The target was an ANTAR domain-containing protein from Micromonosporaceae, possibly just one domain of it. Its site was a largely helical surface mixing charged, polar and hydrophobic side chains, and the binder was an antibody Fv. Every structure and binding effect here was computed, not measured.

The target sequence: MQTALRSRVLIEQAKGVLAERLKLDMAEAFTLLRGDARNHNRRLSDLAQAIVDGTEQIPPATVANPPR

The starting antibody: VH: QVQLPESGPRLVKPSETLSLTCSVSGESISKSNTFWTWIRQHPGKGLEWIGNINYNRNTQYSPSLKTRLTISIDTSKNQFYLRLNSATAADTAVYYCARDTLADPRIPGSVDGLDVWGQGTTVTVSS VL: DIVMTQSPLSLPVTPGEPASISCRSSQSLVLSEGISFLDWYLQKPGQSPQLLIYLASNRASGVPDRFSGSGSGTYFTLKISRVEAEDVGVYYCMQDVEYPFTFGQGTKVEIK

This is the structural model for those sequences.
């Protein structure tokens, strides 16, 4: 089984989880997923697997929008 | 209003360590979704990415420099640093620090890329 | 390493006329959702580089709308619809898909 195909499936699943949970569209979910992987020096597929498995979450935005 | 002045010796002798400081002003260096980056430009040439660091001290280095390169950060001084050991004439360049911002779609106005640059500092490696 | 190749390397222009710069990558810059991780920078004479375009087609803050980026995958174009004198300098594309991040060789735009 090809590693690239498995990685792509995991990334698509993680995007779906994030899109639903955070009310993002799929492109936004991917941007967030990639950003978090880079921020924590993680391989994208490893982070995706952890999100799908429920062992990790992307934390809330710690830099909050200004109060209204 | 964010500024990234570079500082350090302009002349470095061969085999010595090239050491530069980037001082971050106008915001905290302890930001998520931000990589503090070193770029250099050889005389008459294009741009070369050297490496980066975030406030969690995760680093990435250009493979061509990795064995000689250390990038470090001091959050209490709001500074990050470049050390390049065993300098040679090939290391003569203008050195820039830059902020690499990661887009976060939950934050309005967020951009992606090297959106703030220092003014650059010329380092000459010569006897 | 992803090799970034720009064309042309020198681009003399007449003010008021359009200009186009291409950038080609040795492998795809798309990771997902058709999003290409390709940026454009301008280094005006005697200045530091500045971000013009990110994610292939988004203008950075303060960049005039005469600048536009397009393309996906391995081939990208920066267009200036009507060149102005202040647009002279060296234009660089850069990929931030994988480390080490790499720039094109630069395209020098100058008034002929």
């Amino acid at each position: 089984m090809q590693t690239a195909l498995r990685s792509r499936v995991l990334i698509e699943q993680a995007k779906g989880v994030l899109a639903e949970r955070l009310k993002l569209d799929m492109a936004e979910a991917f941007t967030l997923l990639r950003g978090d992987a880079r921020n924590h020096n993680r391989r994208l597929s490893d982070l995706a697997q952890a999100i799908v498995d429920g062992t990790e979450q992307i934390p809330p935005a710690t830099v909050a929008n200004p109060p209204r | 209003q964010v500024q990234l002045p570079e500082s350090g010796p302009r002349l470095v002798k061969p085999s010595e360590t090239l050491s530069l400081t980037c001082s971050v002003s106008g915001e905290s260096i302890s930001k998520s979704n931000t990589f503090w980056t070193w770029i250099r430009q050889h005389p008459g040439k294009g741009l070369e990415w050297i490496g980066n660091i975030n406030y969690n001290r995760n680093t990435q280095y250009s493979p061509s420099l990795k064995t000689r390169l250390t990038i470090s950060i001091d959050t209490s001084k709001n500074q990050f640093y470049l050390r390049l050991n065993s300098a040679t004439a090939a290391d003569t360049a203008v050195y820039y620090c830059a902020r690499d911002t990661l887009a976060d779609p939950r934050i309005p106005g967020s951009v992606d890329g090297l959106d703030v640059w220092g003014q650059g500092t010329t380092v000459t490696v010569s006897s | 390493d992803i090799v970034m190749t720009q064309s042309p390397l020198s681009l003399p222009v007449t003010p008021g006329e359009p200009a186009s710069i291409s950038c080609r990558s040795s492998q795809s810059l798309v990771l997902s959702e058709g999003i290409s991780f390709l940026d454009w920078y301008l280094q005006k004479p005697g200045q530091s580089p500045q971000l013009l375009i990110y994610l292939a087609s988004n203008r950075a803050s303060g960049v005039p709308d005469r600048f536009s980026g397009s393309g996906s995958g391995t081939y990208f174009t920066l267009k200036i619809s009507r060149v102005e004198a202040e647009d002279v300098g060296v234009y660089y594309c850069m990929q931030d898909v994988e480390y080490p991040f790499t720039f094109g060789q630069g395209t020098k735009v100058e008034i002929k």

Numbering is sequential along each chain. Antibody residues are marked heavy or light, and the baseline means the best design so far.

We began with heavy L102→R, light L31→W and light Y99→R. The old residues touched target G35 and R38, F30 and R34, and R38, respectively. The predicted verdict: a setback. The antibody shifted, the tryptophan reached target R34, A37 and R38, and light R99 lost the hydrogen bond to R38. Heavy R102 also sat near that arginine, so repulsion may have contributed.

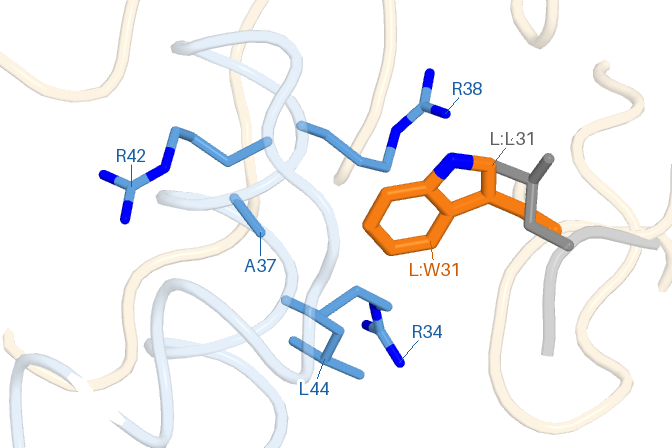
Light L31→W, old side chain gray and new orange, with target R34, A37 and R38 in blue. Here and below, any dashes link polar atoms that lie close in one sampled model; the description keeps to bonds found in a majority of the models.

Light F101→L replaced a ring resting against target R38. With this swap, predicted binding stayed about level, and the baseline stood. The leucine made no lasting contact, and R38 traded its salt bridge from heavy E100's predecessor, D100, to light D96. The ring seemed dispensable.

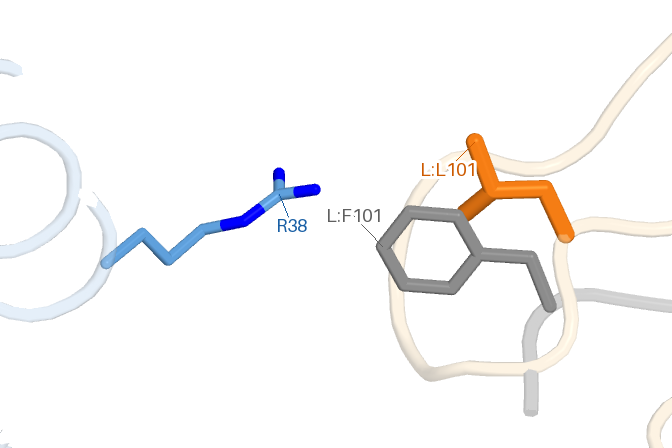
Light F101→L beside target R38.

Consider heavy L102→Y, at a leucine touching target G35 and R38. It left modelled binding about the same and was not kept. The tyrosine lay against target G35, D36 and N39, apparently exchanging one set of contacts for a comparable one.

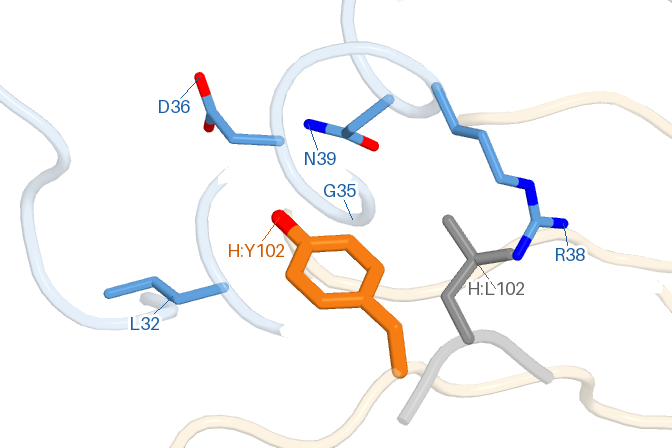
Heavy L102→Y among target G35, D36, R38 and N39.

Heavy R106→G removed an arginine that touched target L32 and A61 and hydrogen-bonded to the P59 backbone. In short, a predicted step backward. No reliable pose emerged, so lost contacts and a floppier loop were only possible explanations.

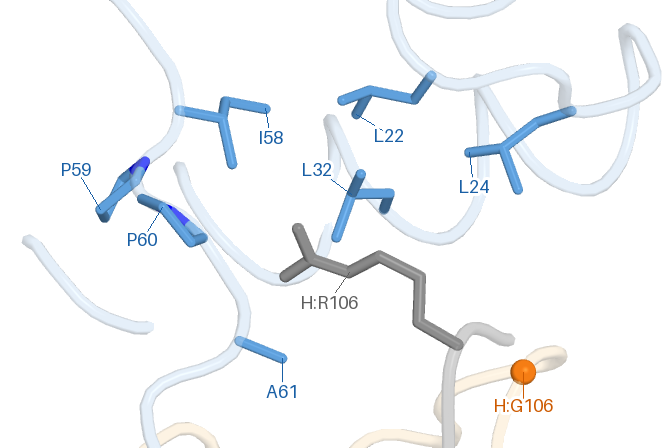
Heavy R106→G, overlaid on the earlier pose near target L32, P59 and A61.

The next design paired heavy F35→Q with light E33→D. The phenylalanine touched target R38 and N39; the glutamate salt-bridged target K15 and touched M26 and A27. With both applied, predicted binding weakened. The pose moved, and the glutamine hydrogen-bonded to target N41 and the R38 backbone. The aspartate kept the salt bridge but lost the packing, perhaps for lack of reach.

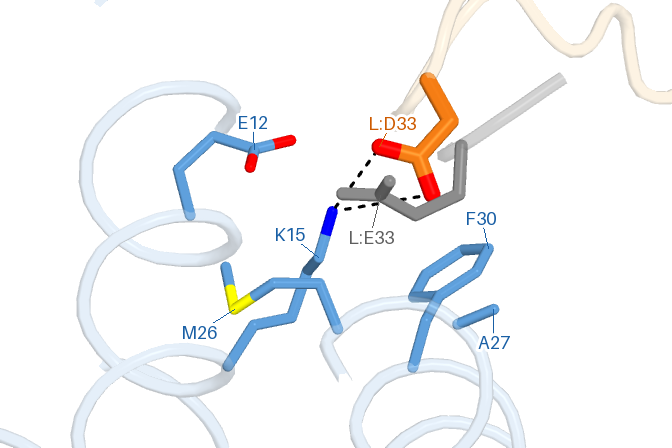
Light E33→D near target E12, K15, M26 and A27.

Take heavy T34→I, at a threonine that only grazed target N39. It made little predicted difference and was dropped. The isoleucine found no steady partner, suggesting a peripheral position.

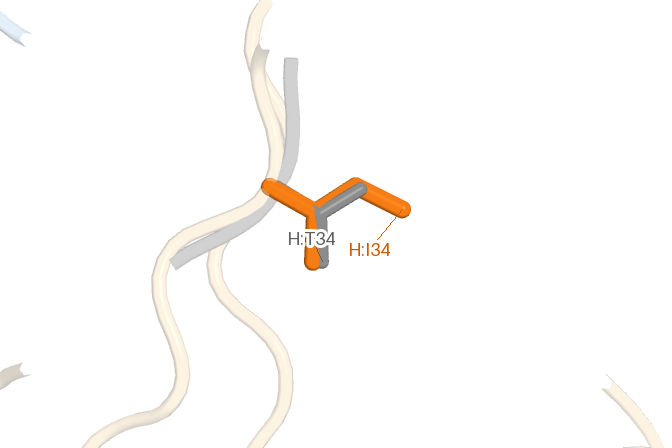
Heavy T34→I, with no target residue close enough to draw.

Heavy S32→A, heavy N33→K and light Y99→F came together. The serine brushed target N39 and T62, the asparagine's backbone hydrogen-bonded to N39, and the tyrosine to R38. The computed result: a setback. In a shifted pose, the alanine had no steady contact, the lysine skimmed target T31, and the phenylalanine merely leaned on R38. Losing those hydrogen bonds plausibly hurt.

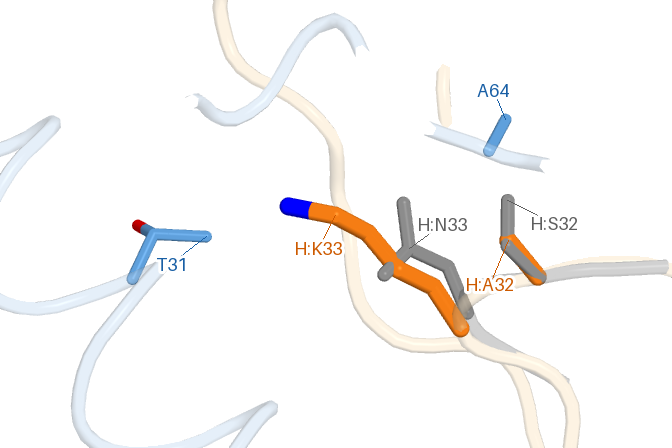
Heavy S32→A and N33→K with target T31 and A64.

Light S32→E, E33→D and I35→L altered one loop. The serine hydrogen-bonded to target K15, the glutamate salt-bridged it, and the isoleucine touched A27. With these swaps, predicted binding fell sharply, and no dependable pose remained. Extra negative charge near target E12 may have been responsible.

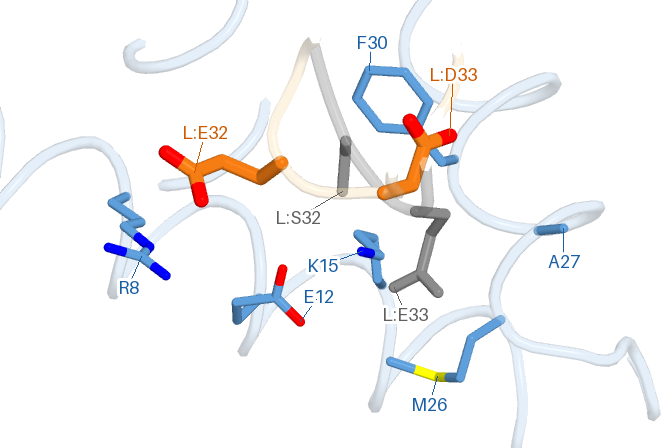
Light S32→E and E33→D near target E12, K15 and F30.

Now consider heavy R106→H, again replacing the arginine that reached target L32, P59 and A61. It worsened modelled binding. The pose was too uncertain to explain why, though histidine is shorter and usually uncharged.

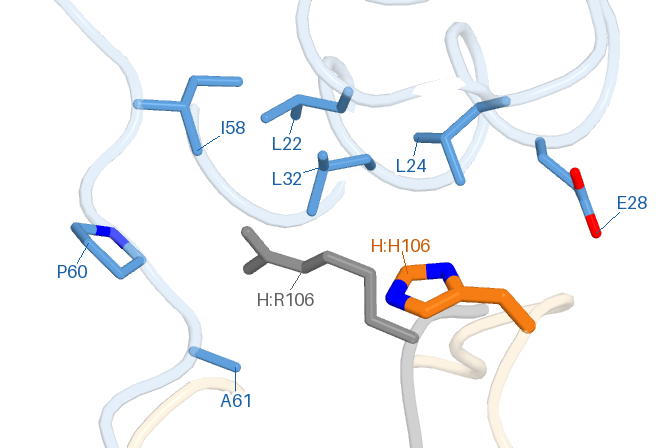
Heavy R106→H, overlaid on the earlier pose near target E28, L32 and A61.

Heavy F35→Y and D100→E changed the ring against target R38 and N39, and the acid paired with R38. The predicted verdict: an improvement, and a new baseline. The tyrosine hydrogen-bonded to the R38 backbone while still packing there, and the glutamate preserved the salt bridge. Adding a hydroxyl while keeping the ring probably helped, although neither swap was tested alone.

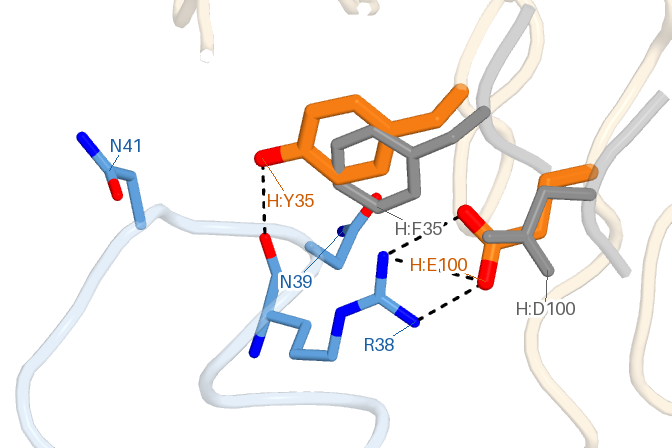
Heavy F35→Y and D100→E with target R38, N39 and N41.

Heavy N33→Y replaced a residue whose backbone hydrogen-bonded to target N39. Once it was applied, predicted binding strengthened, and the swap was kept. The tyrosine retained that bond, covered target G35, D36 and N39, and hydrogen-bonded to D36. The glycine, lacking a side chain, likely left room for the ring.

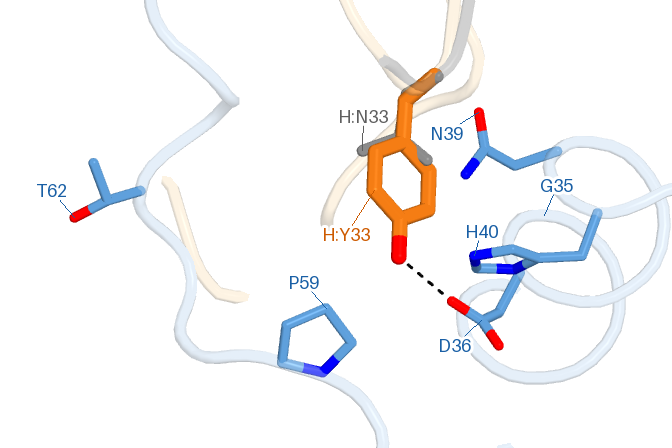
Heavy N33→Y beside target G35, D36 and N39.

Take heavy R106→T with light L31→R, where the arginine contacted target L32, P59 and A61, and the leucine F30 and R34. Together they greatly worsened predicted binding. Without a trustworthy pose, we could only suspect lost reach in the heavy loop and repulsion from target R34.

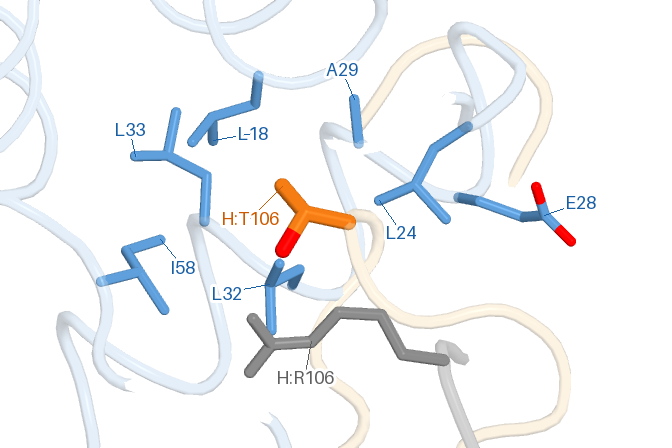
Heavy R106→T, overlaid on the earlier pose near target L24, E28 and L32.

Then came heavy S32→D, L102→I and A103→I. The serine grazed target N39, the leucine touched G35, R38 and N39, and the alanine had no steady partner. In short, a predicted gain, and all were carried forward. Heavy D32 hydrogen-bonded to target N39, heavy I102 kept the leucine's contacts, and heavy I103 brushed target T31. The aspartate's bond was a plausible cause, but was never isolated.

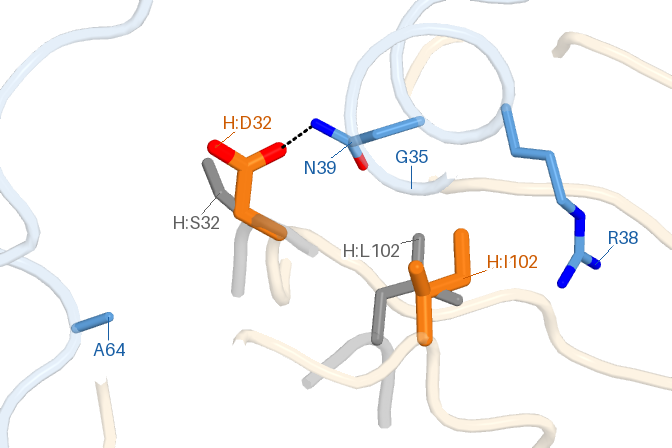
Heavy L102→I and S32→D with target G35, R38 and N39.

Heavy D32→R and R106→Y replaced that partner of target N39 and the arginine against L32, P59 and A61. With both in place, modelled binding weakened greatly. The antibody moved: heavy R32 paired with target E28, and heavy Y106 met target R8. These contacts apparently could not make up for a loosened hold on N39.

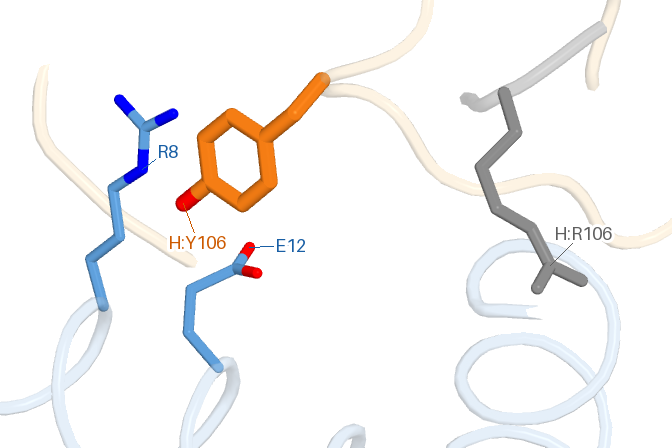
Heavy R106→Y near target R8 and E12, with the old binder overlaid on the new pose.

Consider heavy D104→I and P105→L. The aspartate skimmed target L32 and A61, while the proline touched E28, T31 and L32. The pair improved predicted binding and joined the baseline. The isoleucine settled against target L32; the leucine touched A27, E28 and T31, and its backbone hydrogen-bonded to T31. Hydrophobic packing and the backbone NH that proline lacks may both have helped.

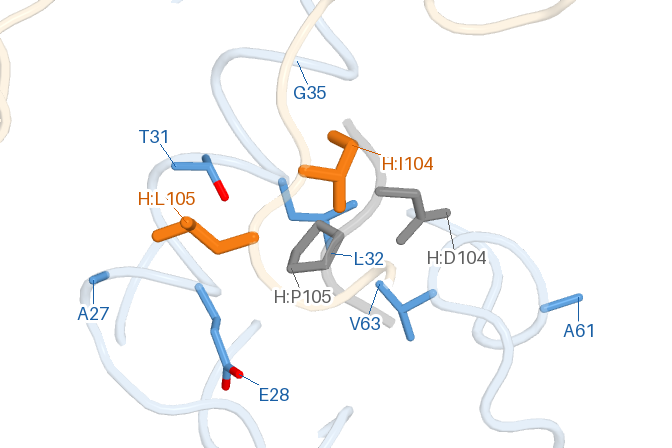
Heavy D104→I and P105→L with target A27, E28, T31 and L32.

That design was the best overall, predicted to bind far better than the start. It carried heavy S32→D, N33→Y, F35→Y, D100→E, L102→I, A103→I, D104→I and P105→L, with the light chain unchanged.

Its sequence: VH: QVQLPESGPRLVKPSETLSLTCSVSGESISKDYTYWTWIRQHPGKGLEWIGNINYNRNTQYSPSLKTRLTISIDTSKNQFYLRLNSATAADTAVYYCARETIIILRIPGSVDGLDVWGQGTTVTVSS VL: DIVMTQSPLSLPVTPGEPASISCRSSQSLVLSEGISFLDWYLQKPGQSPQLLIYLASNRASGVPDRFSGSGSGTYFTLKISRVEAEDVGVYYCMQDVEYPFTFGQGTKVEIK

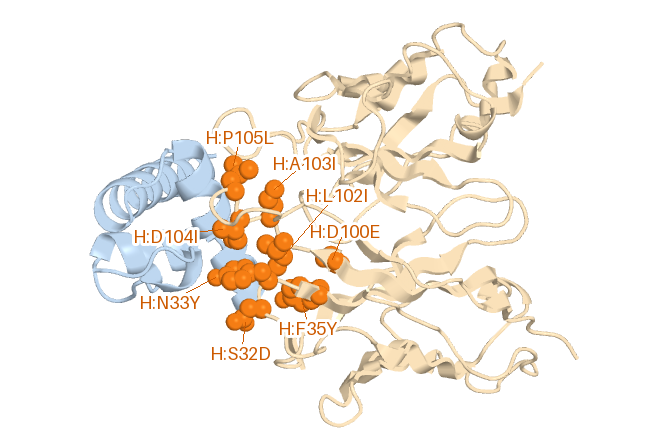
The final complex, target pale blue and binder pale orange, with changed side chains as orange spheres.

So what did this target want? Around target D36, R38 and N39, the predictions favored acids at heavy 32 and 100 and hydrogen-bonding tyrosines at heavy 33, heavy 35 and light 99. Along the helix from target A27 to R38, they favored aliphatic side chains at heavy 102, 104 and 105, though these arrived in groups. They also favored keeping heavy R106, which ended up salt-bridged to target E28, along with light L31 against target F30 and light S32 and E33 at target K15.

The clearest thing to avoid was replacing heavy R106. More tentatively, since the evidence came from combined swaps, the predictions argued against positive charge near target R34 and R38, extra acid near target E12, and shortening light E33.